Biochemist: How does a binder grip a helix whose greasy side chains sit among charged ones? Burying the former usually pays, but stripping water from the latter has a cost.

Structural biologist: That is the problem posed by this helix-turn-helix domain-containing protein from Lactobacillus. The binder is a nanobody. All the structures and effects here are computed predictions, and none has been confirmed by experiment.

Biochemist: The target sequence is: MPIEERLEKTQKEIESEIRIAMLEKDTTQSQLAEDLNLSKNVVSEAVRGYNTPRAKKARKKIRRWLGMEESNE

The starting nanobody is: QVQLVESGGGLVQPGGRLRLSCAASGFTFSGYALQWYRQSPGTERELVAAISKTGTRTDYGDSVKGRFTISRDNAKTTVYLEMNSLKPEDTATYYCSAYRDFRFYWGRGTQVTVSS

Co-folded model of the target and the binder:
Amino acid sequence: MPIEERLEKTQKEIESEIRIAMLEKDTTQSQLAEDLNLSKNVVSEAVRGYNTPRAKKARKKIRRWLGMEESNE
Amino acid sequence: QVQLVESGGGLVQPGGRLRLSCAASGFTFSGYALQWYRQSPGTERELVAAISKTGTRTDYGDSVKGRFTISRDNAKTTVYLEMNSLKPEDTATYYCSAYRDFRFYWGRGTQVTVSS
Repeated sequence: MPIEERLEKTQKEIESEIRIAMLEKDTTQSQLAEDLNLSKNVVSEAVRGYNTPRAKKARKKIRRWLGMEESNE
Repeated sequence: QVQLVESGGGLVQPGGRLRLSCAASGFTFSGYALQWYRQSPGTERELVAAISKTGTRTDYGDSVKGRFTISRDNAKTTVYLEMNSLKPEDTATYYCSAYRDFRFYWGRGTQVTVSS
């Protein structure tokens, strides 16, 4: 992922995209934590767009699970 | 082409009420979640409320929970925002939005001003 793309997207944009995707999948942060074997705290940080390594790693899993990532073929 | 047209904004006193409407066209309305965002000068747009395509699930920003209600009428291709107990902090341009194909589509916005 180019740094410019990451720097252009804000924490609020990141959170909005994930919350909309969660809404459409009829899921919650608690359900994501259970389905992905992540703590609720880490899921919350990931959804909020936090830039810690742990939050970024969890967010990548969450986005893939929600179908938010484009295929890299 | 996607079109979203907001209406219902205006000037209101603190504690007042407004109902915003957003007429949508150019896409299969019932196939997508709809949202309301707002933006004050010098800030980023922030999510106010979202509603699932069937209308059975909603999500709200923390600052508006319990005061605002999002709803939709798929037969009229319209999404609404009922705003109660308005505060000066709610003053903003309010935008209707659809999230489709990994991008947001926006209306032109409607101004809500809460002032004594």

Numbering runs sequentially along each chain, without an antibody scheme. The first step is Thr58Ile in CDR2 with Tyr99Trp + Phe104Leu in CDR3. What happens?

Structural biologist: A large predicted loss. In the starting design, Tyr99 and Phe104 both rest on the target's Glu17 and Ile20, while Thr58 only grazes its Leu23. The variant has no reliable pose, so the contacts cannot say which mutation is responsible.

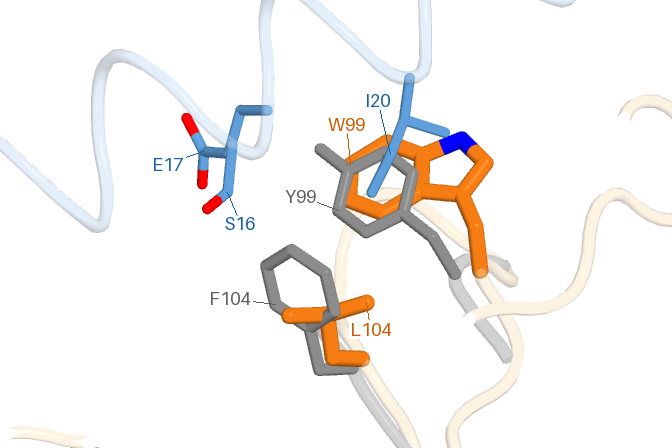
Tyr99Trp + Phe104Leu overlaid on the earlier pose near target Ser16, Glu17 and Ile20, with old side chains gray, new ones orange and target residues blue. Throughout, dashed lines are the polar contacts of just the one model drawn; the discussion ignores those that don't recur across predictions.

Biochemist: What about Ala33Val in CDR1?

Structural biologist: A large predicted gain, and it becomes the working design. Alanine touches only the target's Glu24, whereas valine also reaches Ile20 and Leu23. Its extra methyl groups probably fill a hydrophobic gap. The binder's Tyr37 and Leu47 gain packing too, although its Lys53 loses a backbone hydrogen bond to Glu24.

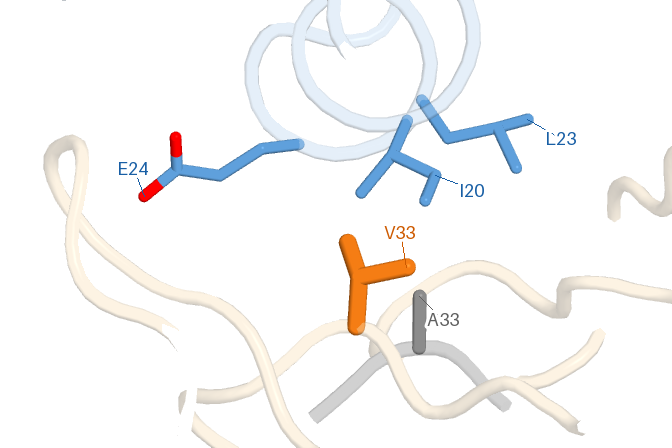
Ala33Val with target Ile20, Leu23 and Glu24.

Biochemist: With Val33 in place, what does Ile51Phe + Arg57Lys + Asp59Tyr do in CDR2?

Structural biologist: It is predicted to destabilize the complex greatly. Lys57 keeps arginine's salt bridge to the target's Asp26 but loses its packing on Leu23 and its hydrogen bond to the Thr27 backbone. Tyr59 swaps a salt bridge with the target's Arg19 for packing, and position 51 stays peripheral. Any of these mutations could contribute.

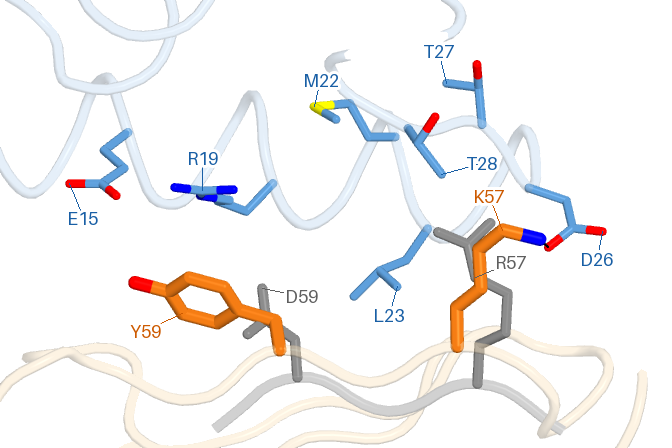
Arg57Lys + Asp59Tyr with target Arg19, Leu23, Asp26 and Thr27.

Biochemist: And Ser52Asn + Asp59Trp, in the same loop?

Structural biologist: A predicted gain, so both join the working design. Ser52 hardly reaches the target's Leu23, but asparagine packs against it and hydrogen-bonds to Asp26. Trp59 gives up the salt bridge and lies against the target's Arg19, a common pairing for an aromatic ring. The binder's Arg57 loses its bonds to Asp26 and Thr27. Neither mutation can be credited separately.

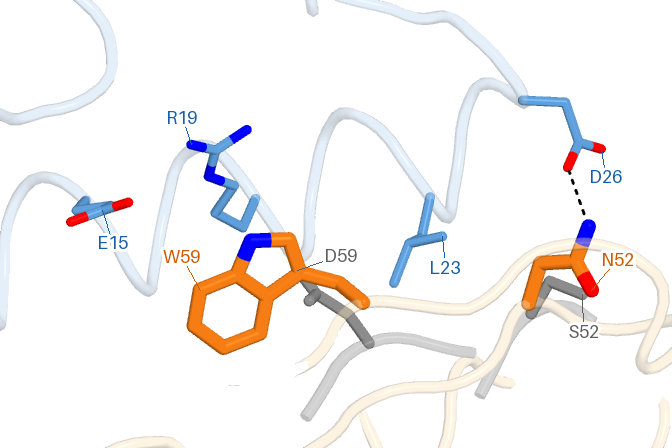
Ser52Asn + Asp59Trp with target Arg19, Leu23 and Asp26.

Biochemist: What if that asparagine changes again, as Asn52Met?

Structural biologist: The predicted loss is large. Methionine touches the target's Leu23 and Asp26 but cannot donate the hydrogen bond. The binder's Arg57 regains its salt bridge, apparently without compensating. I infer that the carboxylate prefers a polar neighbor at position 52.

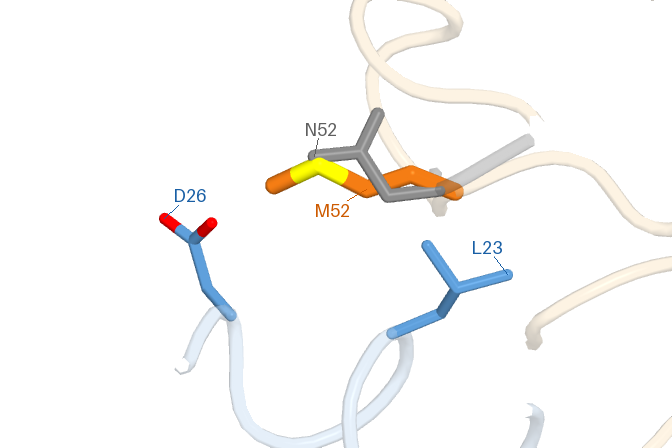
Asn52Met with target Leu23 and Asp26.

Biochemist: How does Asn52Tyr + Arg57Lys + Phe104His fare?

Structural biologist: It brings a large predicted loss as well. Tyr52 packs on the target's Leu23 and Asp26 without the hydrogen bond, while Lys57 forms a salt bridge to Asp26. His104 has little of phenylalanine's hold on the target's Ile20. The missing hydrogen bond echoes the methionine result, though it is not isolated here.

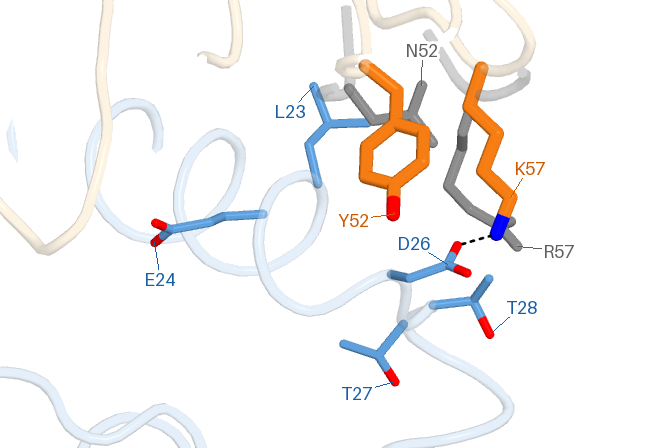
Asn52Tyr + Arg57Lys with target Leu23, Asp26 and Thr28.

Biochemist: Next comes Arg57Leu + Thr58Asn + Phe102Trp, spanning CDR2 and CDR3.

Structural biologist: The prediction is essentially unchanged, and the working design stays. Leu57 leans on the target's Asp26, which arginine only brushes, and position 58 remains marginal. Trp102 covers the target's Gly67 and Met68 just as phenylalanine does, so the larger ring seems to add little.

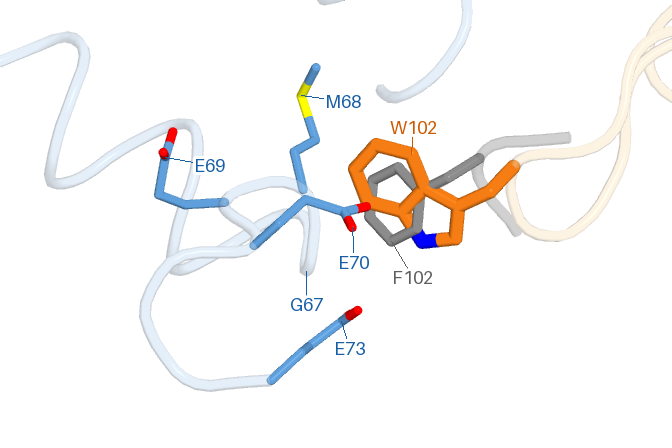
Phe102Trp with target Gly67, Met68 and Glu69.

Biochemist: What does Ala50Tyr do in CDR2?

Structural biologist: It is predicted to destabilize the complex severely. Ala50 sits just within reach of the target's Leu23, and with tyrosine no dependable pose emerges. There may simply be no room for a ring.

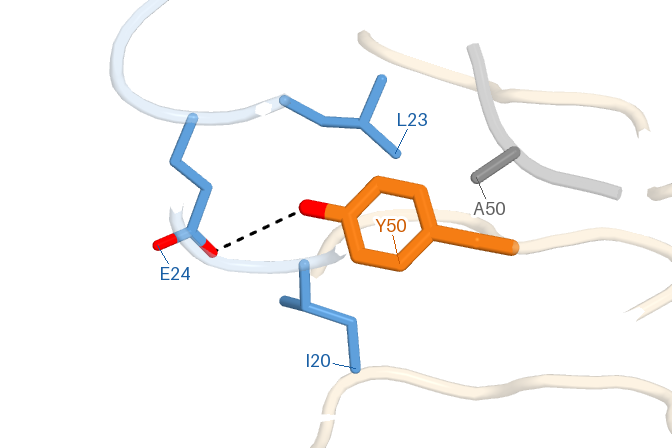
Ala50Tyr with target Ile20, Leu23 and Glu24.

Biochemist: And Ala50Lys + Phe104Met?

Structural biologist: Another large predicted loss, again without a trustworthy pose. Lysine would bring length and charge near the target's Leu23, while methionine replaces the ring resting on its Ile20. Crowding at position 50 would fit both this and the tyrosine result, but Met104 may contribute.

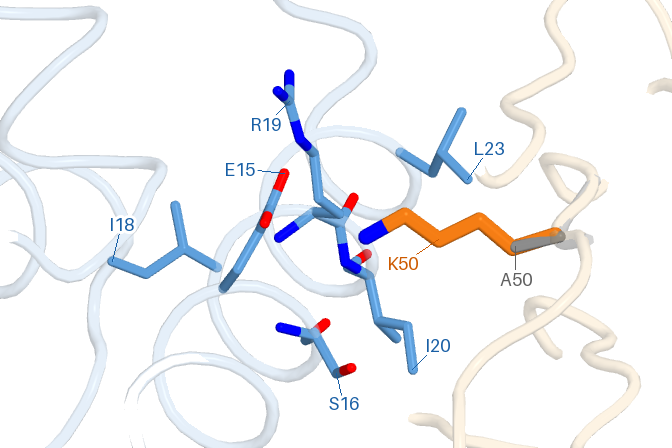
Ala50Lys overlaid on the earlier pose near target Arg19, Ile20 and Leu23.

Biochemist: What comes of Tyr99Val in CDR3?

Structural biologist: No appreciable predicted change, so tyrosine stays. Valine largely withdraws from the target's Ile20 and Glu24, and the binder's Val33 and Tyr37 also lose their packing on Ile20. Meanwhile its Phe102 reaches the target's Ala21 and its Arg57 pairs with Asp26, which may offset those losses.

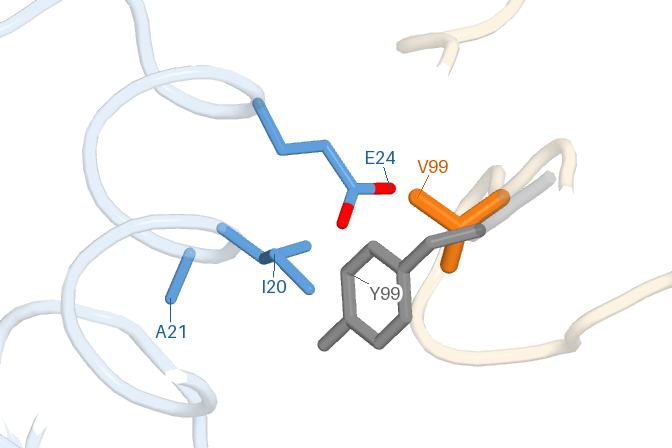
Tyr99Val with target Ile20, Ala21 and Glu24.

Biochemist: Consider Ile51Val + Trp59Leu + Phe102Val, all smaller side chains.

Structural biologist: The predicted effect is neutral, and they are not adopted. Leu59 still packs on the target's Arg19 and adds Leu23, Val102 keeps Met68 but leaves Gly67, and position 51 stays at the margin. In this combination, neither 59 nor 102 seems to need an aromatic ring.

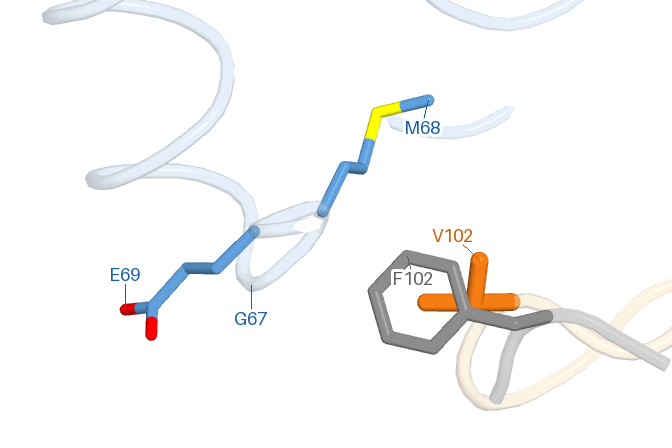
Phe102Val with target Gly67, Met68 and Glu69.

Biochemist: What about Ile51Phe + Thr58Ile?

Structural biologist: That is a predicted loss. Both original residues only skim the target's Leu23. Phe51 does the same, Ile58 makes no lasting contact, and the binder's Tyr37 comes off the target's Ile20. Such faint direct contacts explain little, so the effect may run through the shape of CDR2.

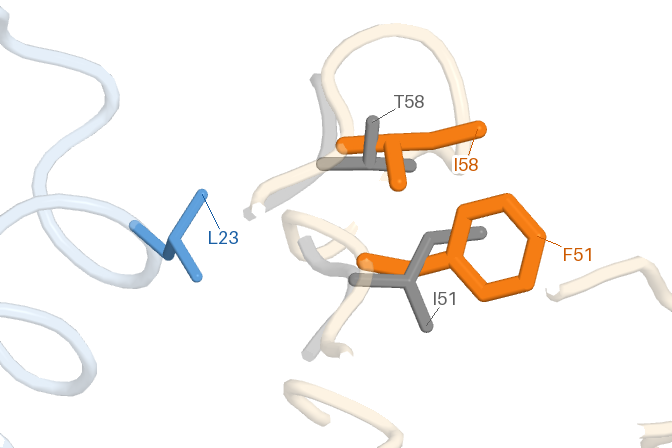
Ile51Phe + Thr58Ile with target Leu23.

Biochemist: And Thr58Ile alone?

Structural biologist: The prediction hardly moves, and threonine is retained. Either side chain just grazes the target's Leu23. That points to Phe51, alone or together with Ile58, as the cause of the previous loss.

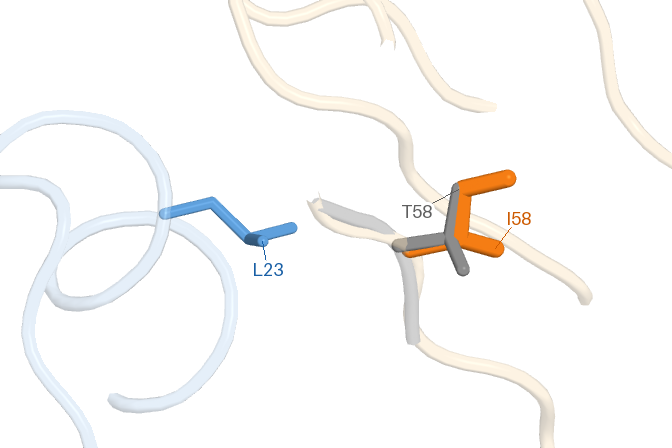
Thr58Ile with target Leu23.

Biochemist: How about Asn52Leu?

Structural biologist: A large predicted loss, with no reliable pose to inspect. Leucine is close to asparagine in size but has no amide to offer the target's Asp26. Alongside methionine and tyrosine, it suggests that a well-placed hydrogen bond matters more here than hydrophobic bulk.

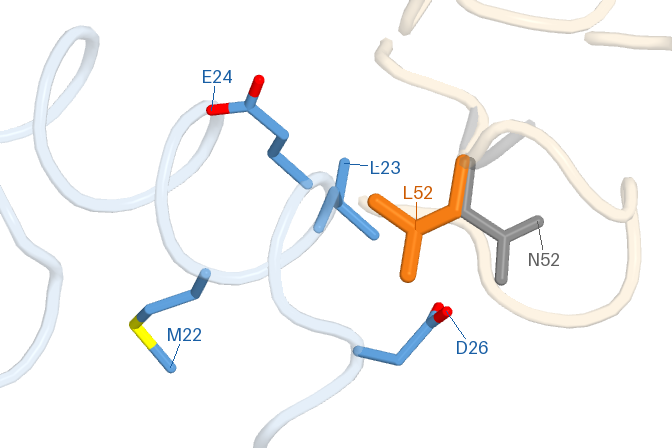
Asn52Leu overlaid on the earlier pose near target Leu23, Glu24 and Asp26.

Biochemist: What follows from Gly31Asn in CDR1 with Phe102Gly + Arg103Asn in CDR3?

Structural biologist: They are predicted to stabilize the complex, and all three enter the working design. Position 31 has no steady contact before or after. Gly102 gives up the packing on the target's Gly67 and Met68, and Asn103 newly brushes Glu69. The binder's Tyr99 gains the target's Ala21, and its Phe104 gains Glu17. Perhaps CDR3 settles better against the helix, but no single mutation can take the credit.

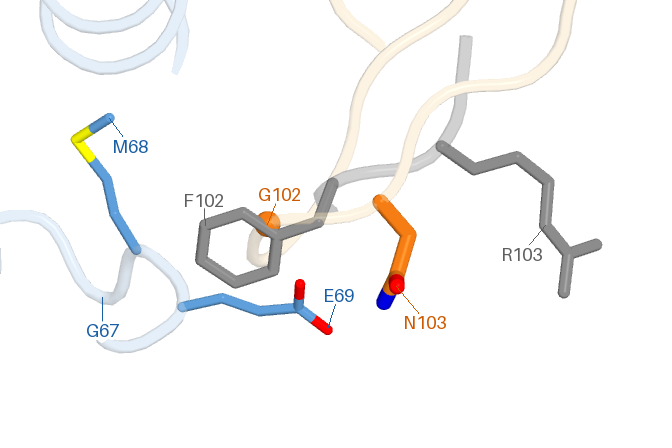
Phe102Gly + Arg103Asn with target Gly67, Met68 and Glu69.

Biochemist: On that background, what does Thr58Gly + Tyr99Arg do?

Structural biologist: It gives a predicted loss. Tyr99 spans the target's Ile20, Ala21 and Glu24, whereas arginine keeps only Ile20 and forms no salt bridge with the nearby glutamates. The binder's Tyr37 and Phe104 also lose packing. Gly58 remains marginal but could loosen CDR2, so the cause is uncertain.

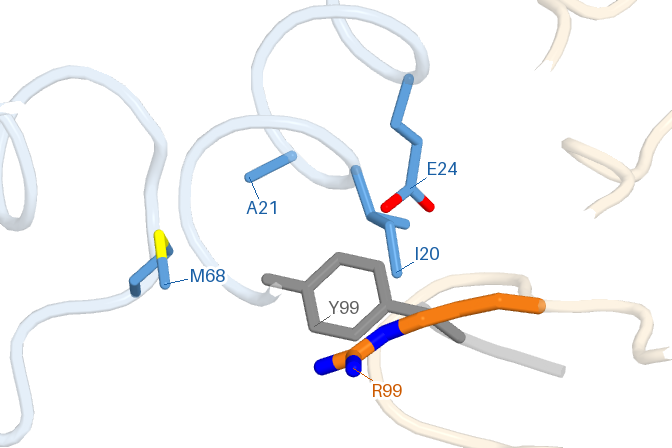
Tyr99Arg with target Ile20, Ala21 and Glu24.

Biochemist: And Gly102Leu + Phe104Gln?

Structural biologist: The predicted stability is about the same, so neither is kept. Leu102 restores packing on the target's Met68, while Gln104 leaves Glu17 and scarcely reaches Ile20. The binder's Tyr99 also loses contact with Ala21. Contact gained in one place may balance contact lost in another.

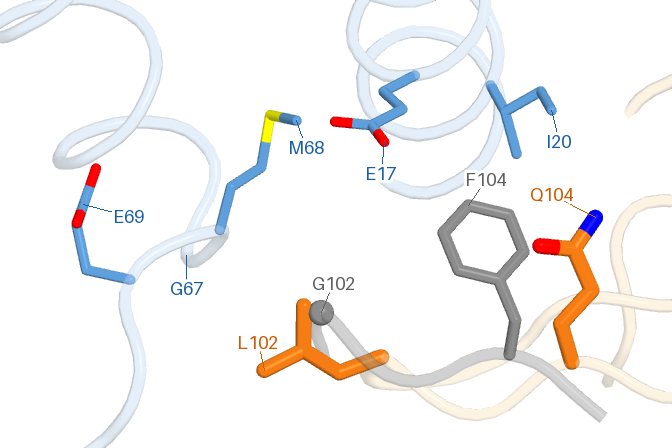
Gly102Leu + Phe104Gln with target Glu17, Ile20 and Met68.

Biochemist: What happens with Val33Pro?

Structural biologist: The complex is predicted to be strongly destabilized. Proline keeps the target's Ile20 and Glu24 but misses Leu23, and the backbone hydrogen bond between binder Asp101 and Glu24 disappears. Alanine also falls short of Leu23, so that contact may be central to valine's advantage, although proline could also distort the backbone.

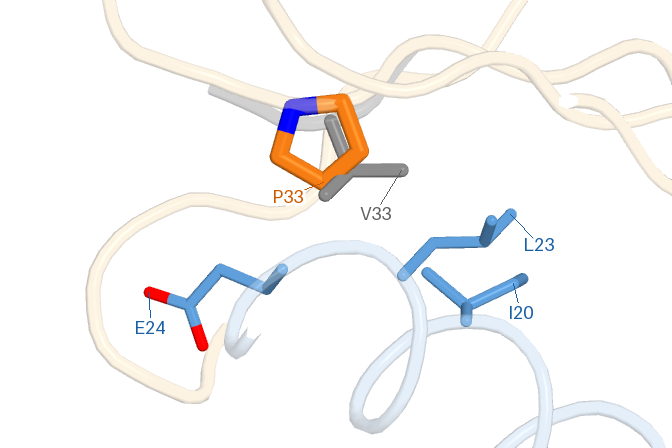
Val33Pro with target Ile20, Leu23 and Glu24.

Biochemist: What about Asp101His in CDR3?

Structural biologist: No real predicted change, and aspartate remains. Histidine removes a negative charge close to the target's Glu24 and preserves the backbone hydrogen bond to it. The repulsion apparently costs little, and the bond survives the change of side chain.

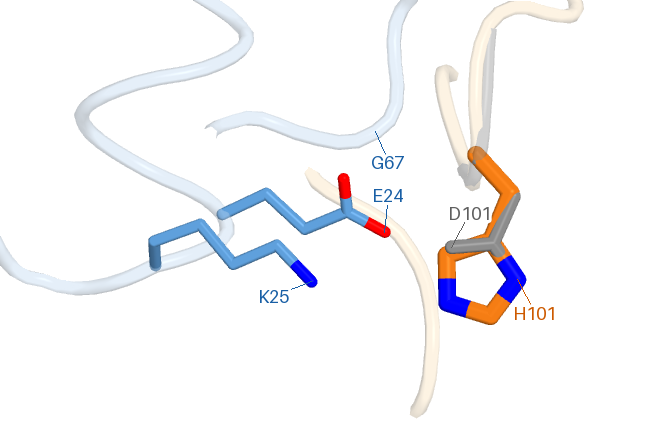
Asp101His with target Glu24, Lys25 and Gly67.

Biochemist: Which design comes out best overall?

Structural biologist: The one carrying Gly31Asn + Ala33Val + Ser52Asn + Asp59Trp + Phe102Gly + Arg103Asn. It shows a large predicted gain over the start, with a confidently modelled interface. Its sequence is: QVQLVESGGGLVQPGGRLRLSCAASGFTFSNYVLQWYRQSPGTERELVAAINKTGTRTWYGDSVKGRFTISRDNAKTTVYLEMNSLKPEDTATYYCSAYRDGNFYWGRGTQVTVSS

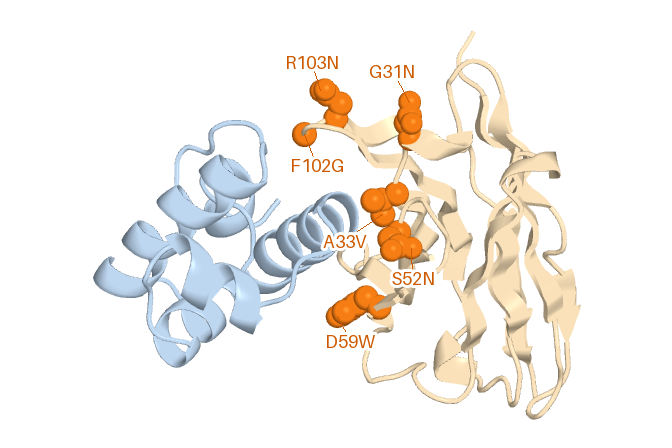
The whole final complex, with the target pale blue, the binder pale orange and side chains that differ from the start as orange spheres.

Biochemist: So what does this target want from a binder?

Structural biologist: The predictions favor hydrophobic cover over the target's Ile20 and Leu23, with polar partners at the edge. The clearest preferences are valine at binder position 33, bridging that pair, and asparagine at 52, hydrogen-bonding to the target's Asp26. The binder's Gln35, Tyr37, Leu47, Tyr99 and Phe104 also surround Ile20, though 99 tolerates valine and 104 accepts glutamine alongside Leu102. At 59, tryptophan or leucine can pack on the target's Arg19 without a salt bridge, and 102 needs no bulk.

The predictions argue against proline at 33, large side chains at 50, and replacing Asn52 with methionine, leucine or probably tyrosine. Phenylalanine at 51 and arginine at 99 are also suspect, though both appear only in combinations. Despite the target's many charges, the models favor a close fit and a well-placed hydrogen bond over added salt bridges.